Scientist: The target is a cobalt transporter from Clostridia, possibly just one domain of it: MHHDHEHEGCCHSHEEGHAHEHHHEHGCAACGGCNADPKAELKALMKYMVGHNASHANELAQLAAKLKDLGEDTAYEQIMLAVSDFEKGNMRLSTVLAAME

The starting minibinder is: NRRLERLKRILKRQLRIAKEELPDDEFLISTIKLVIAIAEKKEKNIENAEGSPEEIEKAQEKLVKILQDLIKRLDRMIARARAAAQ

Structure prediction before any mutation:
């Protein structure tokens, strides 16, 4: 049996206003992307942002620990409160993502 | 699904810890309740979904990974809140 290829994705539809990747990620030529999730790119971006925010929060905690070692206790305390705020915001985003799945 | 049941038990344990040890942390408590509600709703949606067995299994696995990540984030929040309460 021979598979027919989805030809260079011939169905790139070019859309004004939407951010679309113009590479062939789909669609099979015959049936089109009838199961495409219109929110998929937004969900992927939010997932990336949540992970990126968590990395920054960890870096801030490390910075705060260094400041504490240098005697800056007030700065340490305020930065650790900021880290907590980052984690709360990220948790809200993570629950939004979970609900949208 | 035995994995989903285990993860829900972990979330309920996290909720009990928050209520008993951190009763004034309204954000933490409400967030754990929300995660449990999301887990139960998604599990019910998967059970009612029409799809091939393979599609259903993929949806369940995706939910498991989501809940594992949320549980890890909640563990860190609980640990931080416990430290601040000392």
């Amino acid at each position: 049996m021979h598979h027919d290829h989805e030809h260079e994705g011939c169905c790139h539809s070019h859309e004004e206003g939407h951010a679309h990747e113009h590479h062939h990620e789909h669609g099979c030529a015959a049936c089109g992307g009838c199961n495409a999730d219109p929110k998929a790119e937004l969900k992927a971006l939010m997932k990336y942002m949540v992970g990126h925010n968590a990395s920054h929060a960890n870096e801030l905690a490390q910075l705060a620990a260094k400041l504490k070692d240098l005697g800056e206790d007030t700065a340490y305390e305020q930065i650790m409160l900021a880290v907590s705020d980052f984690e709360k915001g990220n948790m809200r985003l993570s629950t939004v993502l979970a609900a949208m799945e | 699904n035995r994995r989903l049941e285990r993860l829900k038990r972990i979330l309920k344990r996290q909720l009990r810890i928050a209520k008993e040890e951190l009763p004034d942390d309204e954000f933490l408590i409400s967030t754990i309740k929300l995660v449990i509600a999301i887990a139960e709703k998604k599990e019910k949606n998967i059970e009612n979904a029409e799809g091939s067995p393979e599609e259903i299994e993929k949806a369940q696995e995706k939910l498991v990974k989501i809940l594992q990540d949320l549980i890890k984030r909640l563990d860190r929040m609980i640990a931080r809140a416990r430290a601040a309460a000392q």

Colleague: The structures and outcomes here are all computed, so each effect on binding is a prediction that has not been measured.

Scientist: What happens if the binder takes Ile38 to Arg, Lys42 to Ala and Arg73 to His?

Colleague: That mutant scores far below the parent sequence, and no reliable complex emerges. In the parent, helix 2 sets Ile38 against the target's Thr95, Ala98 and Ala99, while Lys42 hydrogen-bonds to the target backbone at Ala99 and Glu101. On helix 3, Arg73 lies against target Met91 and bonds to Ser94. Alanine cannot make lysine's bonds, and arginine may suit that small-residue patch poorly, but the effects are inseparable.

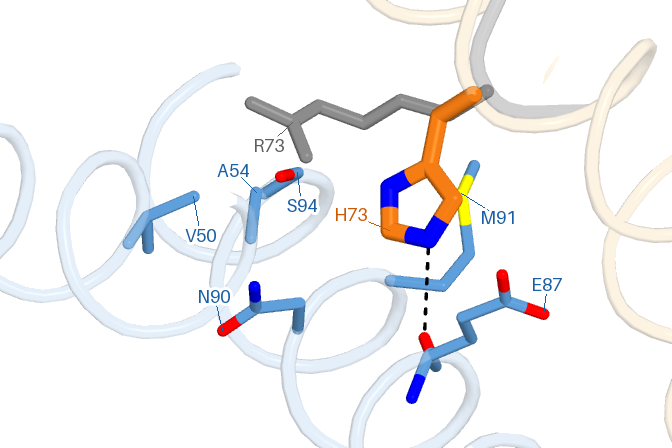
Arg73 to His near target Asn90, Met91 and Ser94, with the old side chain gray, the new one orange and target residues blue. These views use one predicted model apiece and draw its polar contacts as dashes; the text follows the consensus of the predictions, so the two can differ.

Scientist: And Leu34 to His, Ile38 to His and Arg73 to Tyr?

Colleague: Computed binding goes down sharply, again without a trustworthy arrangement. Leu34 and Ile38 both cover the target's Thr95, and polar rings may fit there less well.

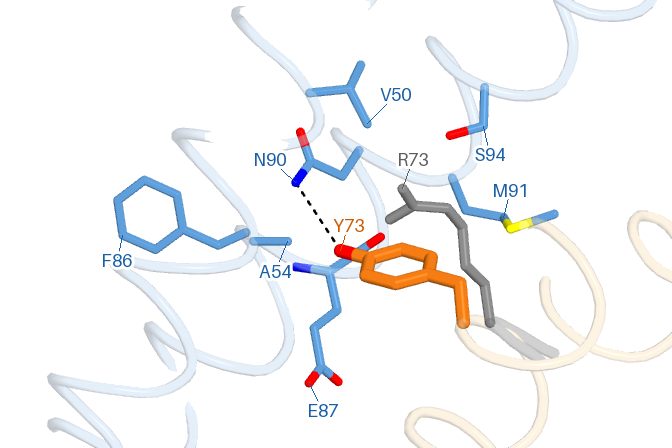
Arg73 to Tyr near target Glu87, Met91 and Ser94.

Scientist: How about Ile66 to Val, Leu70 to Glu and Arg73 to Asn?

Colleague: The combination is computed to be unfavorable. Val66 still touches the target's Ala98 and Glu101, and Asn73 keeps arginine's partners. Glu70 gains hydrogen bonds to target Ser94 and Thr95 but gives up leucine's contact with Met91. Those bonds may not repay the cost of pulling a charge out of water.

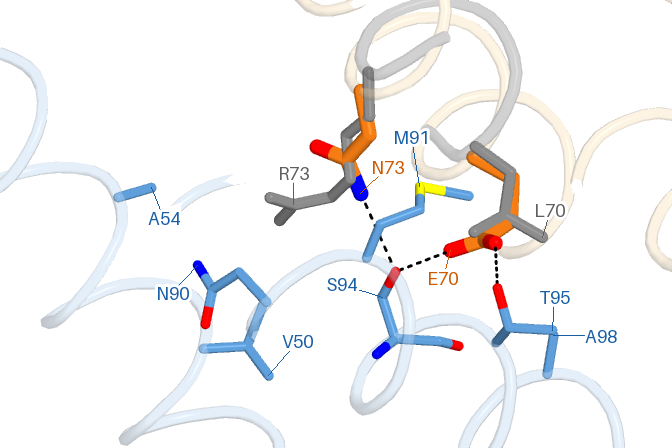
Leu70 to Glu and Arg73 to Asn near target Met91, Ser94 and Thr95.

Scientist: What about Phe27 to Leu, Arg73 to Leu and Arg80 to Lys?

Colleague: They are predicted to impair binding severely, leaving the binder's placement uncertain. In the parent, Phe27 rests on the target's Lys88 and Arg92, and Arg80 forms a salt bridge with target Glu87. Lysine keeps the charge, but leucines supply neither the broad ring at 27 nor the hydrogen bond at 73.

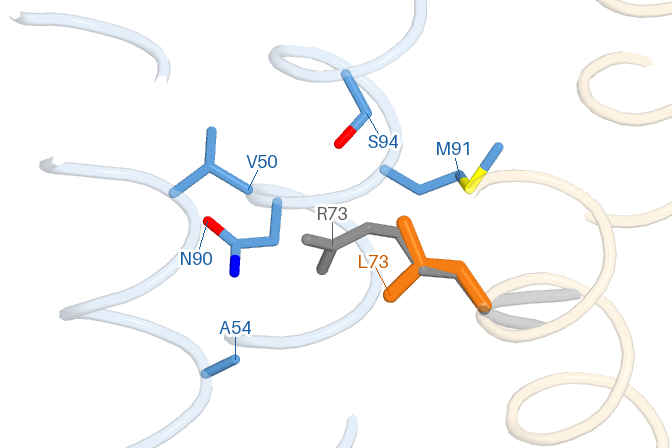
Arg73 to Leu, overlaid on the parent's pose, near target Met91 and Ser94.

Scientist: Suppose Phe27 to Leu comes with Lys62 to Gln and Arg73 to Tyr?

Colleague: This underperforms badly in silico, with no dependable structure to inspect. Neutral glutamine cannot reproduce Lys62's salt bridge to the target's Glu101, though the other mutations have also appeared in poor mutants.

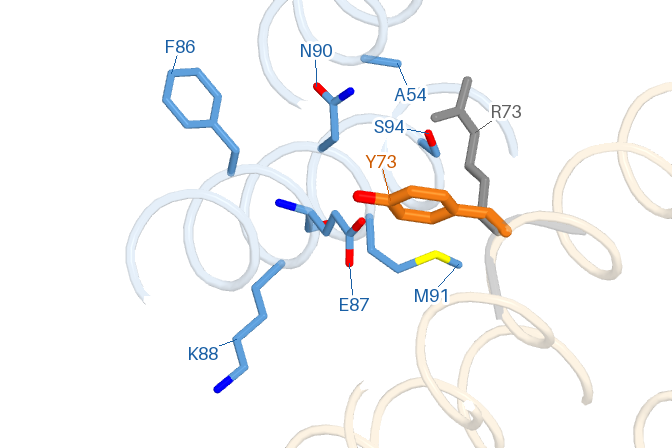
Arg73 to Tyr, overlaid on the parent's pose, near target Asn90, Met91 and Ser94.

Scientist: And Leu34 to Phe, Lys62 to Arg and Arg73 to Met?

Colleague: It scores about level with the parent sequence, which stays. Phe34 still covers the target's Thr95, while Arg62 only grazes Glu101. Met73 loses the hydrogen bond but lies along target Asn90, Met91 and Ser94, so that bond seems dispensable in this combination.

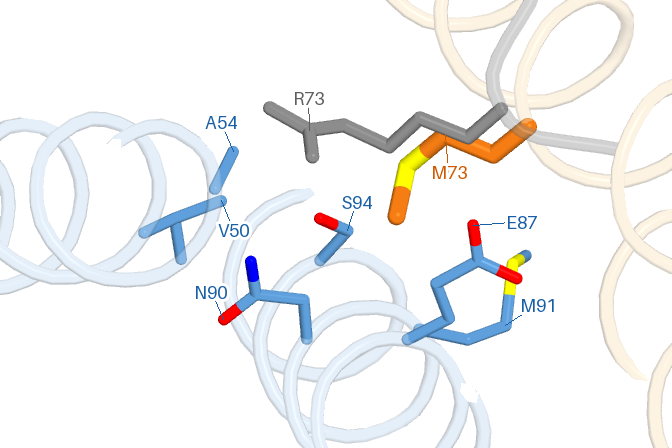
Arg73 to Met near target Asn90, Met91 and Ser94.

Scientist: What does Met77 to Leu do?

Colleague: It is predicted to improve binding, and becomes the parent sequence. Methionine on helix 3 touched the target's Met91; leucine keeps that and also meets Glu87 and Lys88. The binder's Arg76 now engages target Asn58 and Glu87 too. A branched, less flexible side chain probably fits more snugly against the carbon stems of those charged residues.

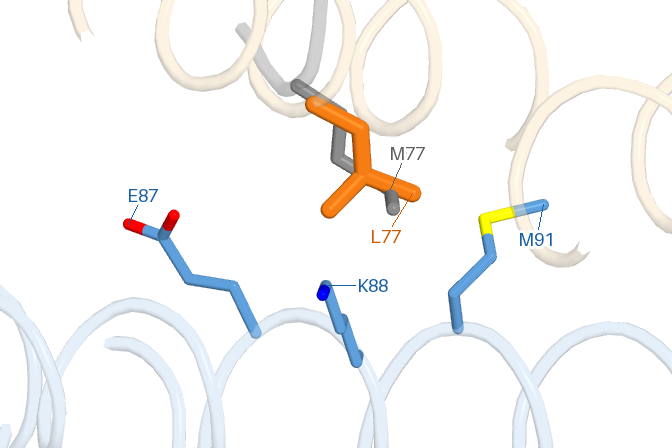
Met77 to Leu near target Glu87, Lys88 and Met91.

Scientist: With Leu77 in place, what about Asn45 to Arg?

Colleague: Computed binding is essentially unchanged, so Asn45 stays. Neither side chain at this helix 2 position keeps in contact with the target.

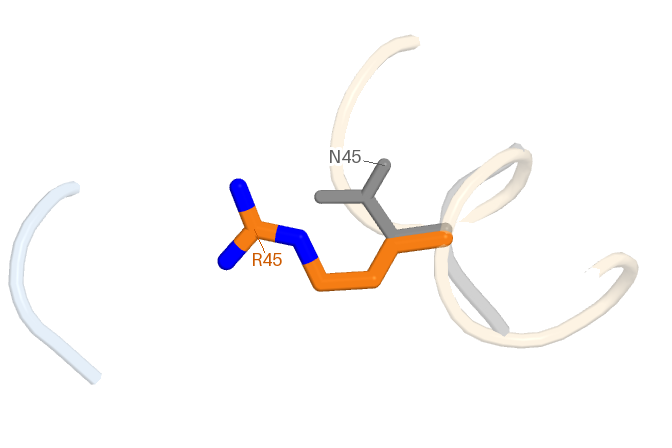
Asn45 to Arg, with no target residue close enough to show.

Scientist: How do Val35 to Leu, Leu70 to Lys and Arg76 to Trp fare?

Colleague: They are computed to be strongly unfavorable. Leu35 reaches the target's Thr95 more fully, and Trp76 lies over Val83, Ser84 and Glu87, but arginine's salt bridge and hydrogen bond disappear. Lys70 brings a charge beside target Met91, and the binder's Ile38 comes away from Thr95 and Ala98. The new packing apparently cannot offset all this.

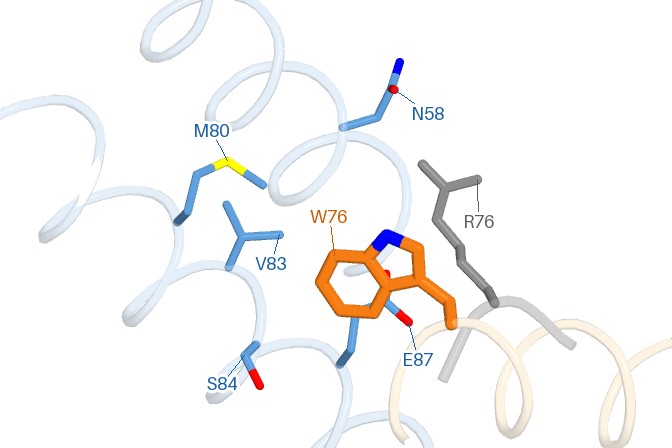
Arg76 to Trp near target Val83, Ser84 and Glu87.

Scientist: And Val35 to Ile, Leu70 to Glu and Leu77 to Ala?

Colleague: The mutant scores well below the parent sequence and has no convincing docked position. Val35 was only a marginal contact, but both leucines covered the target's Met91. Charging one and shortening the other plausibly strips that hydrophobic cover.

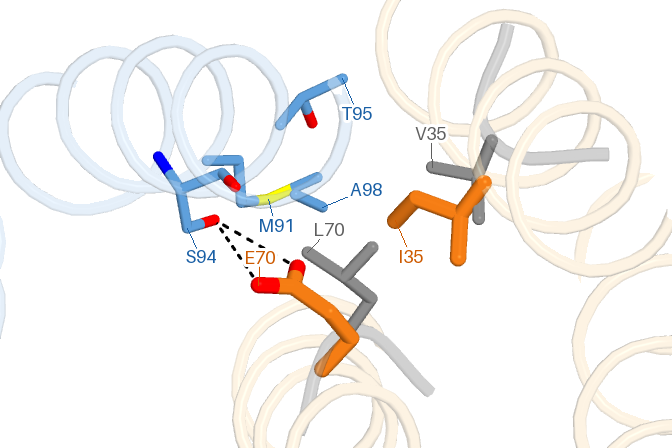
Leu70 to Glu and Val35 to Ile near target Met91, Ser94 and Thr95.

Scientist: What about Ile66 to Val, Leu74 to Arg and Arg76 to Lys?

Colleague: Computed binding goes down steeply, and the binder shifts. Arg74 loses leucine's hold on the target's Met91, as does the binder's Thr31. Val66 moves from target Ala98 and Glu101 to Ser94, and Lys76 hardly reaches Glu87. A charge in the nonpolar cluster is a likely cause, though it isn't tested alone.

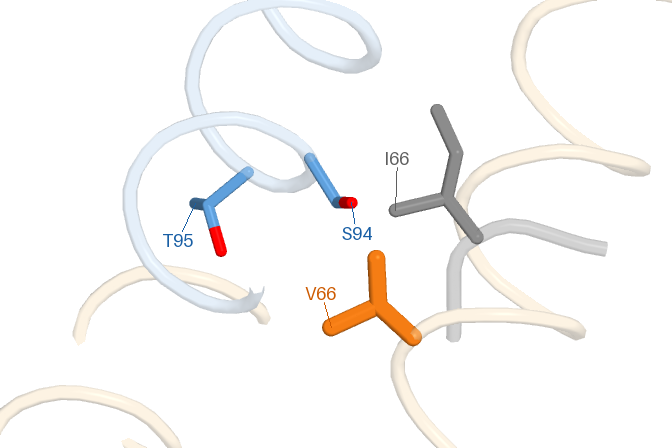
Ile66 to Val near target Ser94 and Thr95, with the parent overlaid on the new pose.

Scientist: Then Val35 to His, Lys42 to His and Ile66 to Trp?

Colleague: These are predicted to impair binding greatly, and the complex becomes too uncertain to read. Histidine lacks Lys42's reach toward the target's terminal backbone, and tryptophan may be too bulky where Ile66 meets target Ala98 and Glu101.

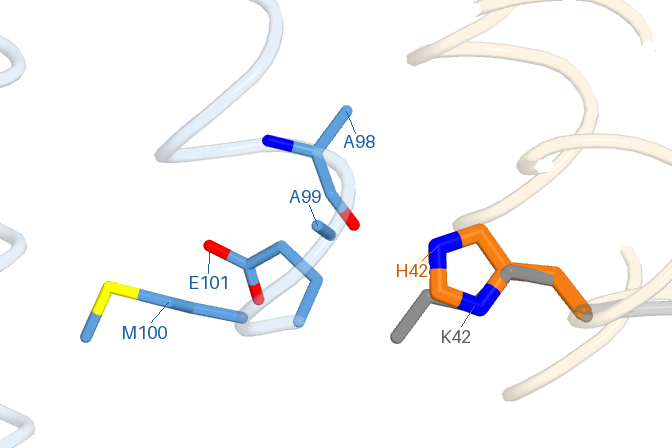
Lys42 to His, overlaid on the parent's pose, near target Ala98, Ala99 and Glu101.

Scientist: How about Phe27 to Ile, Leu34 to Asn and Leu70 to Val?

Colleague: That underperforms by a wide margin in silico, without a credible binding mode. Smaller or more polar side chains could thin the packing along the target helix, from Lys88 to Thr95.

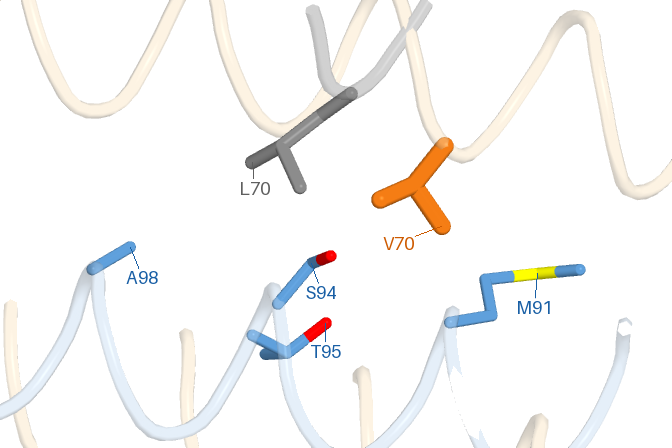
Leu70 to Val near target Met91, Ser94 and Thr95.

Scientist: And Lys12 to Arg?

Colleague: It is computed to be roughly neutral and isn't kept. This helix 1 position makes no lasting target contact with either residue.

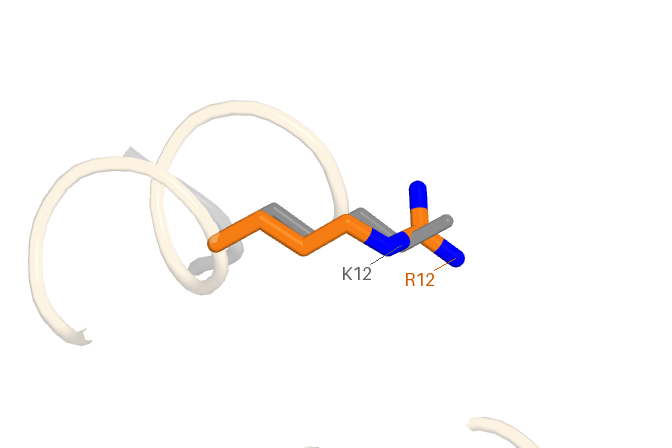
Lys12 to Arg, with no target residue nearby.

Scientist: What does Leu70 to Phe do?

Colleague: It scores below the parent sequence. The ring keeps the target's Met91 and Ser94 and adds Thr95 and Ala98. However, the binder's Lys42 loses target Ala99, and its Lys62 no longer packs against Glu101. The extra bulk seems to disturb neighboring contacts, so touching more residues need not help.

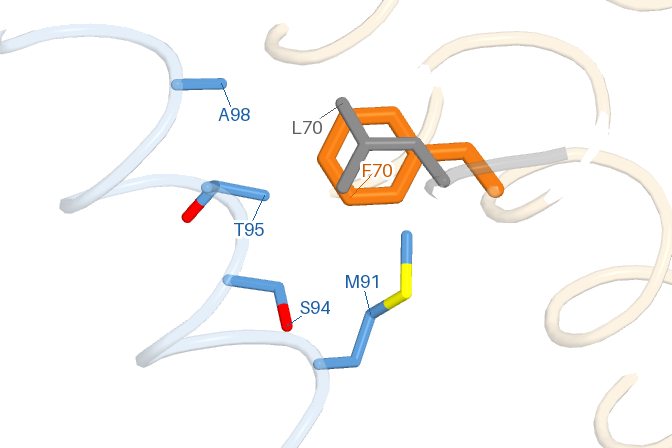
Leu70 to Phe near target Met91, Ser94, Thr95 and Ala98.

Scientist: What about Leu34 to Gln, Arg73 to Gln and Arg76 to Thr?

Colleague: This outperforms the parent sequence in silico, and all three carry forward. Gln73 keeps the contact with the target's Met91 and the hydrogen bond to Ser94, without a charge. Yet Gln34 only brushes target Thr95, the binder's Ile38 leaves it, and Thr76 gives up the bonds to target Asn58 and Glu87. The contacts don't explain the gain, and no single mutation can be credited.

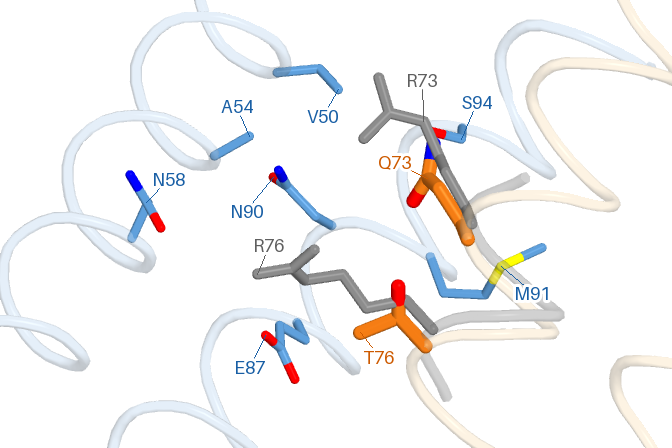
Arg73 to Gln and Arg76 to Thr near target Asn58, Glu87, Met91 and Ser94.

Scientist: Which design is best overall?

Colleague: That one, combining Gln34, Gln73, Thr76 and Leu77. It scores far above the start, with a confidently predicted interface: NRRLERLKRILKRQLRIAKEELPDDEFLISTIKQVIAIAEKKEKNIENAEGSPEEIEKAQEKLVKILQDLIKQLDTLIARARAAAQ

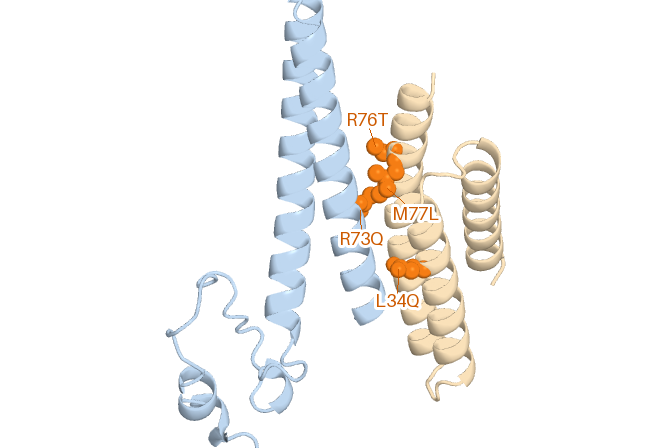
The final complex, with the target pale blue, the binder pale orange and side chains that differ from the start as orange spheres.

Scientist: So what does this target want from a binder?

Colleague: The predictions favor a close nonpolar fit around the target's Met91, made by the binder's Leu70, Leu74 and Leu77 with help from Thr31. The evidence is cleanest at 77, where leucine beats methionine, and at 70, where it beats phenylalanine.

On one side, the favored design sets its Phe27 against target Lys88 and Arg92, and its Arg80 against Glu87. On the other, its Ile38 and Ile66 cover target Ala98, while its Lys42 and Lys62 meet the end of the target chain at Glu101. Support for these is less direct, since they change only in groups. Binder positions 34, 73 and 76 accept neutral polar side chains together, with Gln73 bonding to target Ser94.

The predictions argue against charges at 70 or 74, extra bulk at 70, and probably shrinking Phe27 or shortening Lys42. Arginine at 12 or 45, away from the contacts, brings no computed gain.